Client: The target is 2-amino-4-hydroxy-6-hydroxymethyldihydropteridine pyrophosphokinase from an unclassified Verrucomicrobiota organism.

Target sequence: MPIGIALGSNLGESKMILKKSIEELLTIHNGAPETFLRSSFYKTAPLDCPLGSPPFLNAAIQLETQLSPYEVLVFLQAMELQAGRPNKRDFHAPRTLDLDLLYYNSITIVSPQLVLPHPRIQHRFFVLKPLVDINPDLILPGWEKTAASYLELLETTDI

Starting minibinder: RPNYYENPPPPPHPNARLKLEPRRVRRNGRIVPILKVTWAWIDEDGERWEQIVFILEDGRYIAL

Co-folded model of the target and the binder:
């Protein structure tokens, strides 16, 4: 079943964190290599202010899986926990990895643990833009427009 | 509310390619021109990157 996952990281080693996460997600891909789809990495522009945080990096993937939606959720949560673990005191501070299950084929789930499709996709530029890289024509349950159309709305409204 | 910046950011990478897309958006009841600026590059490890900003008609910009 095709599933979409959003990835984000805001620590200085964020590129390596995202690359390792994608490699780990490839291990649950159960399809032809060309059906593992990934976006470009998206980097926030630097702030004018010296108080700015490290760049935030975003990406998205689509993969084929035989895992259930809840098995995927547990897998993602374990990856986030592992990435957030403290290193030794003489190394860098814990790193942040954010993984979101965006959709699981065409199913709808509404539960305390999991809402699919993810309810905020249409309003998040850093989720929509990577999704459009991999499937501009994506229409999820409950959507009236494609991902590309929702992205255009974000880019032309209230900026 | 978007963050506005006075100075355009530098190119994010020595080999970044620039793409400029004129857009029209609604701001404060008016339709105004803006410029969508996309920087794209491939880094030393072969990874594809993008950085996107929007430049307002007065020269300020919004980073996403």
């Amino acid at each position: 079943m095709p599933i979409g996952i959003a990835l984000g990281s805001n620590l200085g080693e964020s590129k390596m964190i995202l690359k390792k996460s994608i490699e780990e997600l490839l291990t649950i891909h159960n399809g032809a290599p060309e059906t593992f789809l990934r976006s470009s990495f998206y980097k926030t522009a630097p702030l004018d202010c010296p108080l700015g945080s490290p760049p935030f990096l975003n990406a998205a993937i689509q993969l084929e899986t035989q895992l259930s939606p809840y098995e995927v959720l547990v897998f993602l949560q374990a990856m986030e926990l592992q990435a957030g673990r403290p290193n030794k005191r003489d190394f860098h501070a814990p790193r942040t990895l954010d993984l979101d299950l965006l959709y699981y084929n065409s199913i709808t789930i509404v539960s305390p643990q999991l809402v699919l499709p993810h309810p905020r996709i249409q309003h998040r530029f850093f989720v929509l833009k990577p999704l459009v890289d991999i499937n501009p024509d994506l229409i999820l349950p409950g959507w009236e427009k494609t991902a590309a159309s929702y992205l255009e709305l974000l880019e032309t409204t209230d900026i | 509310r978007p963050n506005y910046y006075e100075n355009p950011p530098p190119p994010p990478h020595p080999n970044a390619r620039l793409k400029l897309e004129p857009r029209r958006v609604r701001r404060n009841g008016r339709i105004v021109p803006i410029l969508k600026v996309t920087w794209a590059w491939i880094d030393e490890d072969g990874e594809r990157w993008e950085q996107i900003v929007f430049i307002l008609e007065d020269g300020r910009y919004i980073a996403l």

Consultant: Every structure and binding outcome here is a prediction from modeling, not a measurement.

Client: I need a binder at least as good as the starting design. Does Trp41Tyr clear that bar?

Consultant: Yes, it is predicted to match it. Trp41, on the binder's second strand, only grazes target Lys43, and the smaller tyrosine makes no lasting contact. There seems to be little to lose here. We keep the starting design.

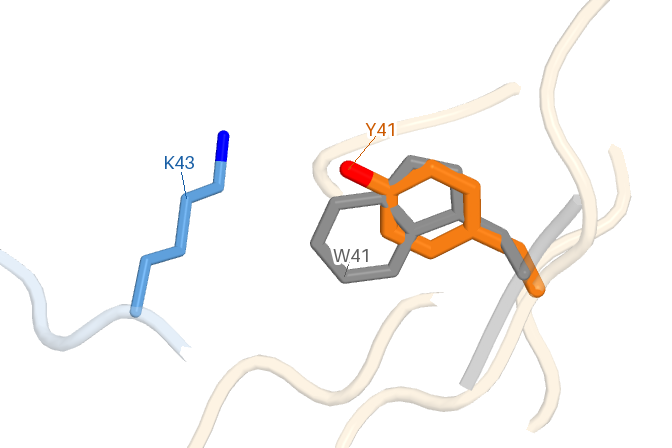
Trp41Tyr beside target Lys43, with the old side chain gray, the new one orange and target residues blue. Only one of the repeated predictions is pictured each time, with dashes for its possible hydrogen bonds; only those that persist from model to model count as bonds in the text.

Client: Does Asp43Leu bind less well than the starting design?

Consultant: Yes, far less well by prediction. Binder Asp43, also on the second strand, forms a salt bridge with Lys15 on a target helix. Leucine cannot pair with that charge, which may matter, but the variant has no reliable modeled placement, so the cause is uncertain. Asp43 stays.

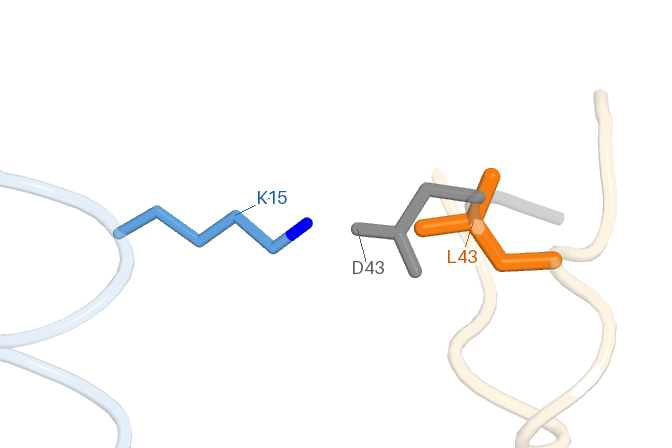
Asp43Leu with target Lys15.

Client: True or false: relative to the starting design, Leu64Gly would favor binding.

Consultant: False; predicted binding is about the same. Leu64, the binder's last residue, rests against Phe125 in a target loop, while glycine only brushes target Phe125 and Phe126. The leucine's packing apparently adds little, and the starting design stands.

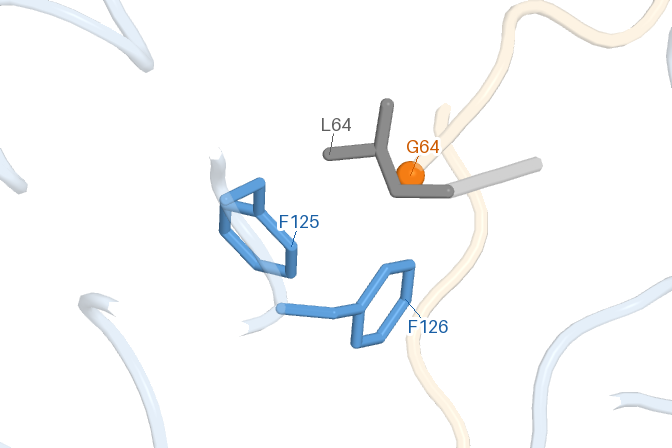
Leu64Gly with target Phe125 and Phe126.

Client: Does Glu47Asp/Trp49Phe at least equal the starting design?

Consultant: Yes, and it is predicted to surpass it. Both positions lie on the binder's third strand. Glu47 forms salt bridges with target Lys19 and Arg38; the shorter aspartate keeps them and adds Lys15, although binder Asp45 loses its bridge to Lys19. Phe49 retains the tryptophan's packing against target Lys15, Phe41 and Leu57, giving up Lys43.

The aspartate may fit this positive cluster better, but neither mutation is seen alone. Both go forward as the best design so far.

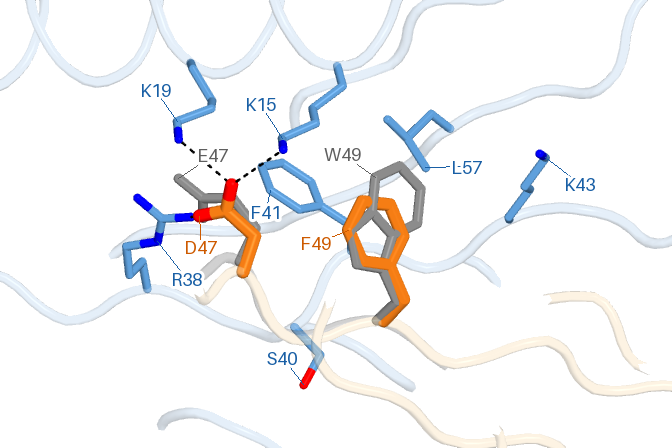
Glu47Asp/Trp49Phe with target Lys15, Lys19, Arg38, Phe41, Lys43 and Leu57.

Client: Is Asp43Glu/Leu64Tyr a weaker binder than the best design so far?

Consultant: Yes, it is predicted to be much weaker, with no trustworthy position on the target. Beforehand, binder Asp43 pairs with target Lys15, and binder Leu64 lies against target Phe125 and Ile159. Glutamate keeps the charge but lengthens the side chain, while tyrosine adds bulk. Either could be responsible, and neither is kept.

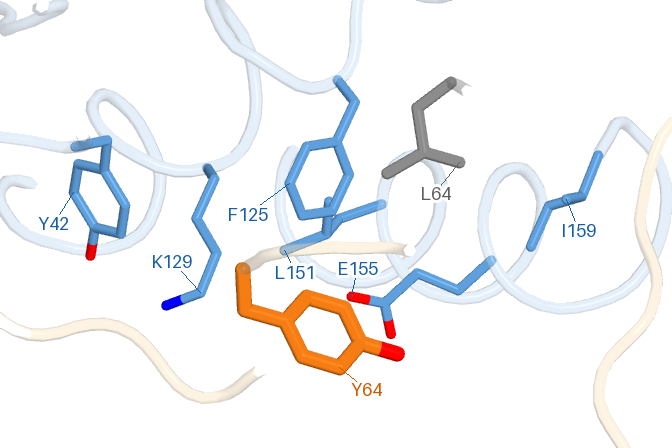
Leu64Tyr, with the variant laid onto the earlier design's pose, near target Tyr42, Phe125, Lys129, Glu155 and Ile159.

Client: True or false: Arg24Ile/Phe49Met would improve on the best design so far.

Consultant: False; the prediction is essentially unchanged. On the binder's first strand, either residue at 24 just skims target Thr156. Met49 still packs against target Lys15 and Phe41 but loses Leu57. A flexible hydrophobic side chain seems an adequate substitute for the ring, though the pair is not adopted.

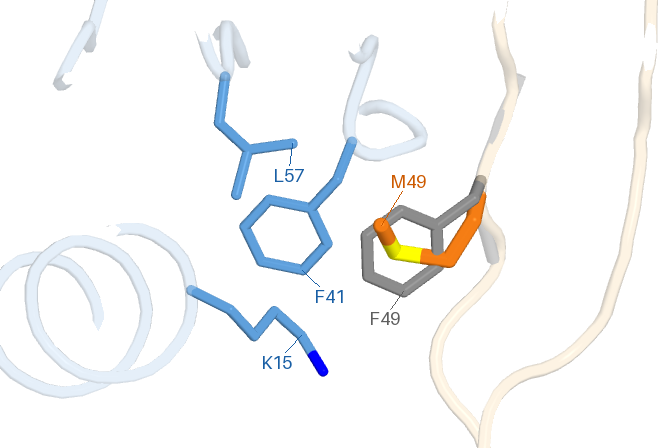
Phe49Met with target Lys15, Phe41 and Leu57.

Client: Does Phe49Gln/Tyr61Pro hold its own against the best design so far?

Consultant: No, it is predicted to fall short. Gln49 keeps contact with target Phe41 but loses Lys15 and Leu57. In the binder's final loop, Pro61 touches target Leu47, as the tyrosine does, and adds Asp48. A polar amide probably suits the greasy patch around Phe41 poorly, but proline also constrains the backbone and could share the blame. Both are dropped.

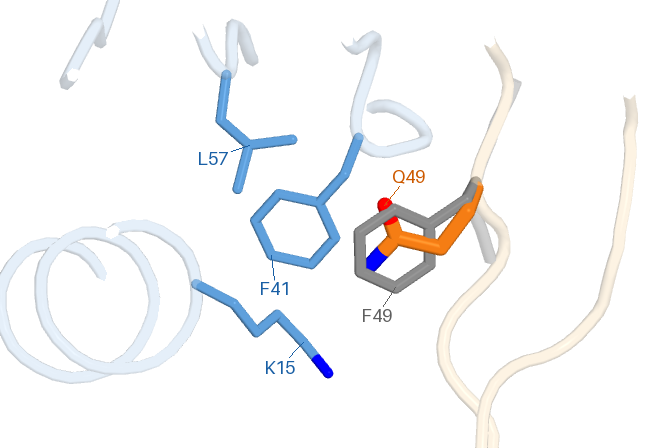
Phe49Gln with target Lys15, Phe41 and Leu57.

Client: Does Glu50Gln/Tyr61Arg bind less well than the best design so far?

Consultant: No, it is predicted to bind better. The backbone of binder residue 50 hydrogen-bonds to target Phe41 and Lys43, pairing strand with strand. Its glutamate forms a salt bridge with target Lys129 but also sits near the negative Asp133. Glutamine keeps the backbone bonds, gives up both charge interactions and gains a hydrogen bond to target Tyr42.

Arg61 only grazes target Ala45, Pro46 and Leu47, and binder Ile62 loses target Ile159. Relief of repulsion is a plausible explanation, though the mutations are not separated. Both are carried forward.

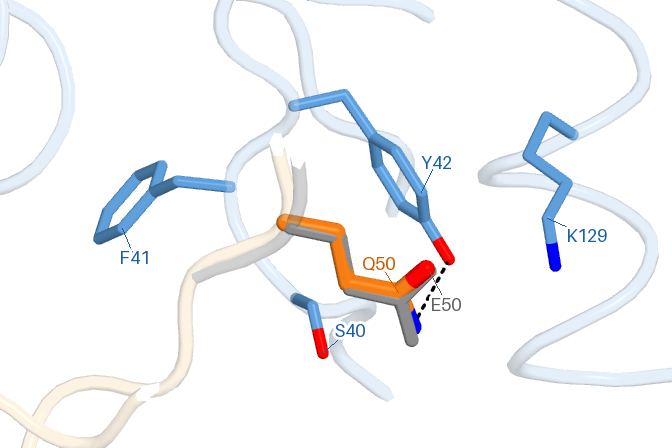
Glu50Gln with target Ser40, Phe41, Tyr42 and Lys129.

Client: True or false: relative to the best design so far, Phe49His/Arg61Gln would favor binding.

Consultant: False; it is expected to disfavor binding. His49 packs against target Lys15 and Phe41 but not Leu57. Gln61 has no lasting contact, while binder Ile31 picks up target Thr157. Methionine makes the same contacts as histidine without an apparent penalty, so the cost may come from histidine's polarity or from losing the arginine. We keep neither mutation.

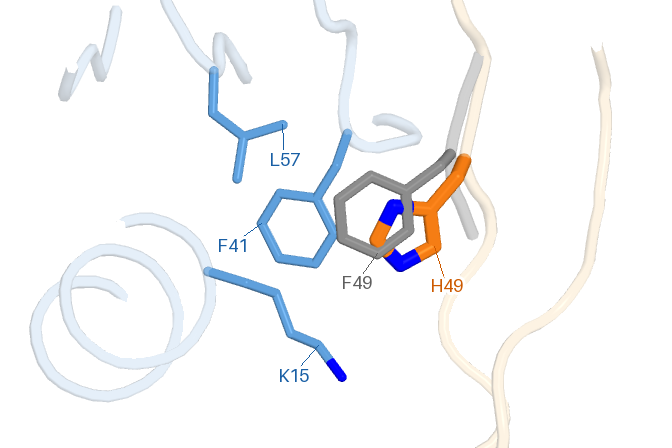
Phe49His with target Lys15, Phe41 and Leu57.

Client: I need something no worse than the best design so far. Does Ile52Ala qualify?

Consultant: No, its predicted binding is weaker. Ile52, on the binder's third strand, nestles among target Tyr42, Phe125 and Lys129. Alanine reaches only Phe125, and a new contact between binder Trp41 and target Lys43 does not compensate. This single mutation suggests that the site needs filling with a larger hydrophobic group, so Ile52 stays.

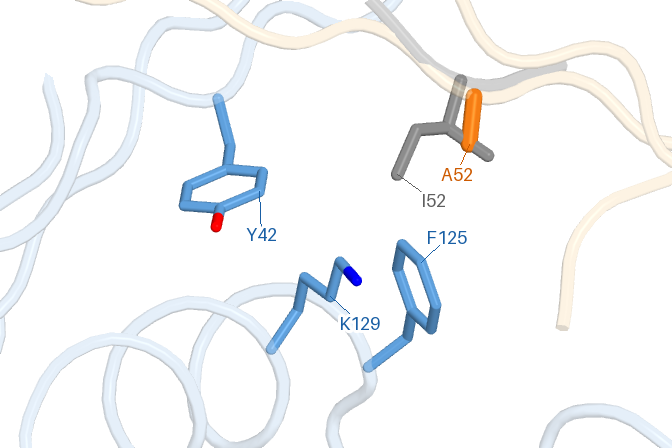
Ile52Ala with target Tyr42, Phe125 and Lys129.

Client: Does Arg26Gln/Asp43Glu lose ground against the best design so far?

Consultant: Yes, a great deal in the prediction, and the complex cannot be modeled with confidence. Before the change, Arg26 on the binder's first strand touches target Thr157, and binder Asp43 pairs with target Lys15. Every variant replacing Asp43 has lost a reliable placement, which suggests that its length matters along with its charge. Asp43Glu never appears alone, however. The pair is discarded.

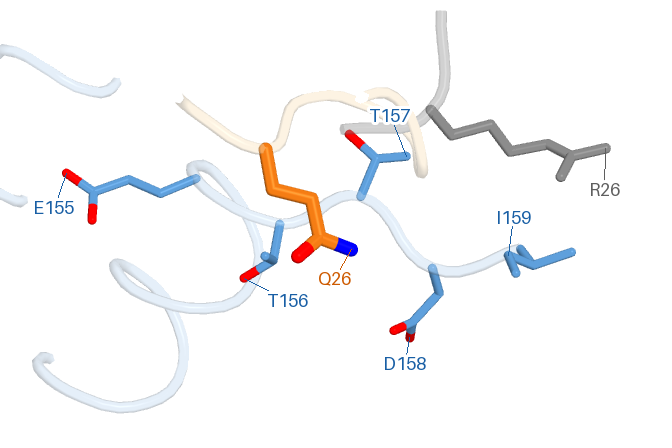
Arg26Gln, with the variant laid onto the earlier design's pose, beside target Glu155 through Ile159.

Client: True or false: Leu64Lys would bind more favorably than the best design so far.

Consultant: True, according to the prediction. Binder Leu64 now lies against target Glu155. Lysine instead packs against target Phe125 and hydrogen-bonds to the backbone of Leu154 and Thr157. Its carbon chain can cover the ring, while its amino group probably suits the exposed carbonyls where the target helix ends.

Elsewhere, binder Arg26 gains a backbone hydrogen bond with target Thr156, and binder Arg27 and Ile62 engage target Asp158, the arginine through a salt bridge. Lys64 goes forward.

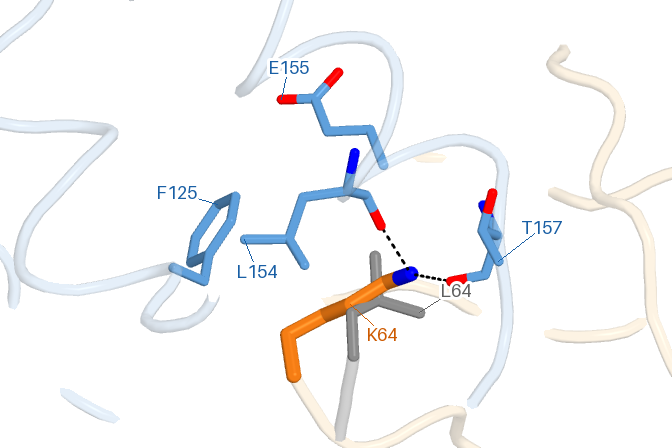
Leu64Lys with target Phe125, Leu154, Glu155 and Thr157.

Client: Does Glu6Arg/Leu20Glu/Leu56Asp reach the bar set by the best design so far?

Consultant: Yes, and it is predicted to exceed it. Binder positions 6 and 56 are in loops and 20 is on the first strand; none holds a steady target contact before or after. Binder Pro2 and Val53 gain packing against target Leu47, and binder Gln51 against target Thr44, while binder Ile62 loses target Asp158. The effect may be indirect, since the mutated residues' own contacts cannot explain it. All three are kept.

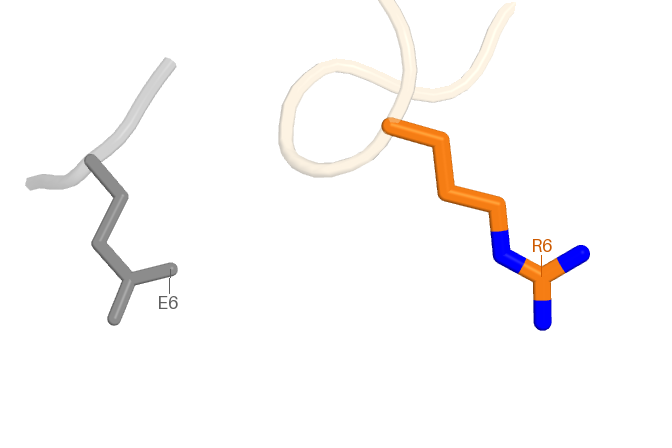
Glu6Arg, with the old binder laid onto the new pose and no target residue close enough to draw.

Client: Does Ile52Phe/Arg61Phe bind less well than the best design so far?

Consultant: Yes, the predicted drop is large. Phe52 touches target Phe125 and Phe126 but loses Tyr42 and Lys129. By now, binder Arg61 forms a salt bridge with target Asp48 and a hydrogen bond to the Leu47 backbone. Phenylalanine can make neither and simply leans on Leu47.

Binder Pro2 and Val53 also lose target Leu47, and binder Arg27 loses its packing against target Asp158. Both a poorly fitting ring at 52 and the missing polar bonds at 61 could contribute. Neither mutation is adopted.

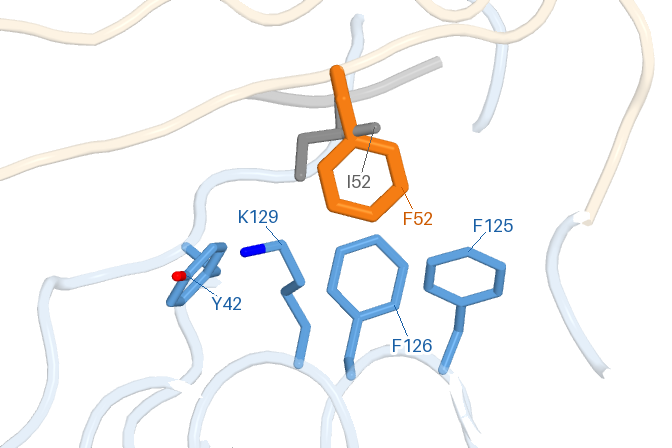
Ile52Phe with target Tyr42, Phe125, Phe126 and Lys129.

Client: True or false: relative to the best design so far, Arg26Leu would favor binding.

Consultant: False; predicted binding is about level. Binder residue 26 holds target Thr156 backbone to backbone, so leucine keeps that hydrogen bond and adds another to target Asp158. Binder Arg61 loses its bond to target Leu47. The main chain seems to do the work at 26, and we stay with arginine.

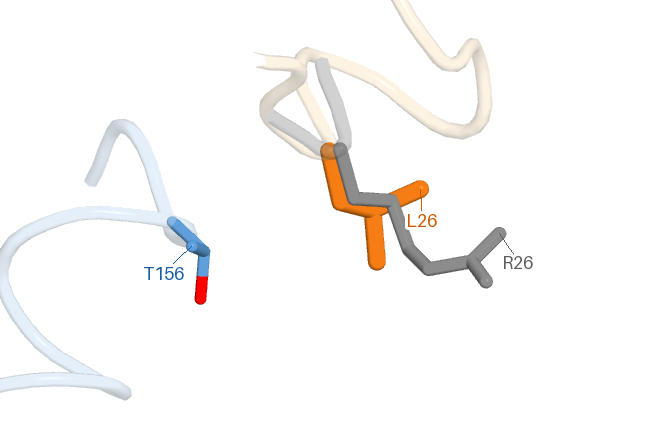
Arg26Leu with target Thr156.

Client: Is Arg48Pro/Arg61Gln/Lys64Leu at least as good as the best design so far?

Consultant: No, it falls short in the prediction. On the binder's third strand, Pro48 preserves the contact with target Ser40 and the backbone bond to Phe41, but loses the hydrogen bond to Arg38. Gln61 gives up the bonds to target Leu47 and Asp48. Leu64 keeps only target Glu155, losing Phe125 and the backbone hydrogen bonds.

Binder Gln51 gains target Lys43, but binder Pro2 and Arg27 lose target Leu47 and Asp158, respectively. Reversing the earlier gain at 64 probably contributes, though the shares are unknown. None is kept.

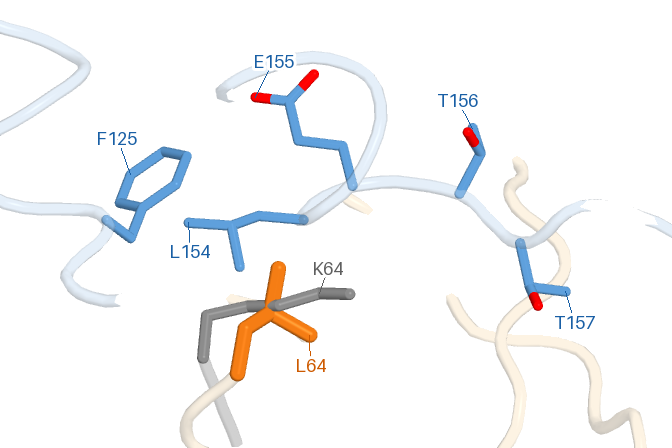
Lys64Leu with target Phe125 and Leu154 through Thr157.

Client: Is Asp47Ser/Phe54Met weaker than the best design so far?

Consultant: Yes, it is predicted to be weaker. Ser47 still touches target Phe41 but loses the salt bridges to Lys15, Lys19 and Arg38, although binder Asp45 regains Lys19. Farther along the third strand, Met54 keeps the phenylalanine's contact with target Glu155 but loses Phe125. Binder Pro2 and Val53 also leave target Leu47, and binder Lys36 no longer packs against target Glu155. Lost charge pairing and lost aromatic packing are both plausible causes, and the pair is dropped.

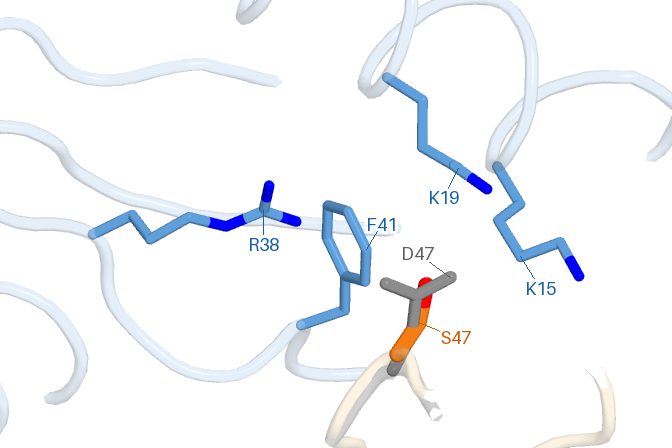
Asp47Ser with target Lys15, Lys19, Arg38 and Phe41.

Client: Which design is best overall?

Consultant: The one carrying Glu6Arg/Leu20Glu/Glu47Asp/Trp49Phe/Glu50Gln/Leu56Asp/Tyr61Arg/Leu64Lys. It is predicted to bind far better than the starting design, with a confidently modeled interface.

Final sequence: RPNYYRNPPPPPHPNARLKEEPRRVRRNGRIVPILKVTWAWIDEDGDRFQQIVFIDEDGRRIAK

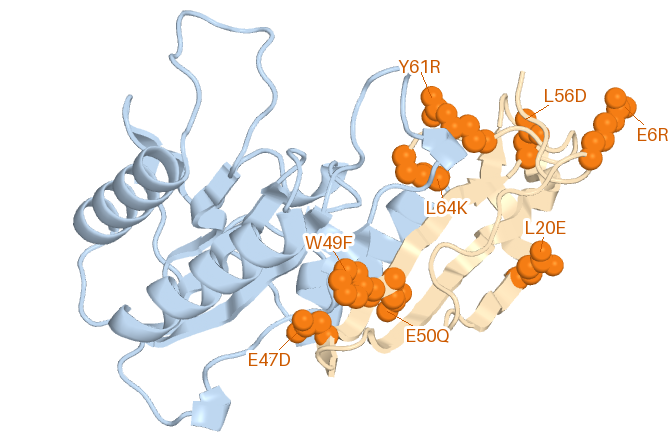
The whole final complex, with the target pale blue, the binder pale orange and side chains that differ from the start as orange spheres.

Client: What does this target want from a binder?

Consultant: The predictions favor a binder strand paired with target Phe41 through Lys43, using the backbone of binder residues 48 and 50. Beside it, they favor aspartates at binder 43, 45 and 47, facing the positive cluster of target Lys15, Lys19 and Arg38, and a neutral glutamine at 50, near target Tyr42 and Asp133.

They favor hydrophobic side chains at binder 49, with phenylalanine or methionine against target Phe41, at 52, with isoleucine between target Tyr42 and Phe125, and at 54, with phenylalanine against Phe125. Positive residues suit the acidic edges: binder Arg61 meets target Asp48, binder Arg23 and Lys36 meet target Glu155, and binder Arg27 meets target Asp158. Binder Lys64 holds the backbone at the end of the target's last helix.

They argue against replacing binder Asp43 or shrinking Ile52. Polar residues at 49, a ring at 52 and removing the charge at 47 or 61 also look unfavorable, though that evidence comes only from combined mutations.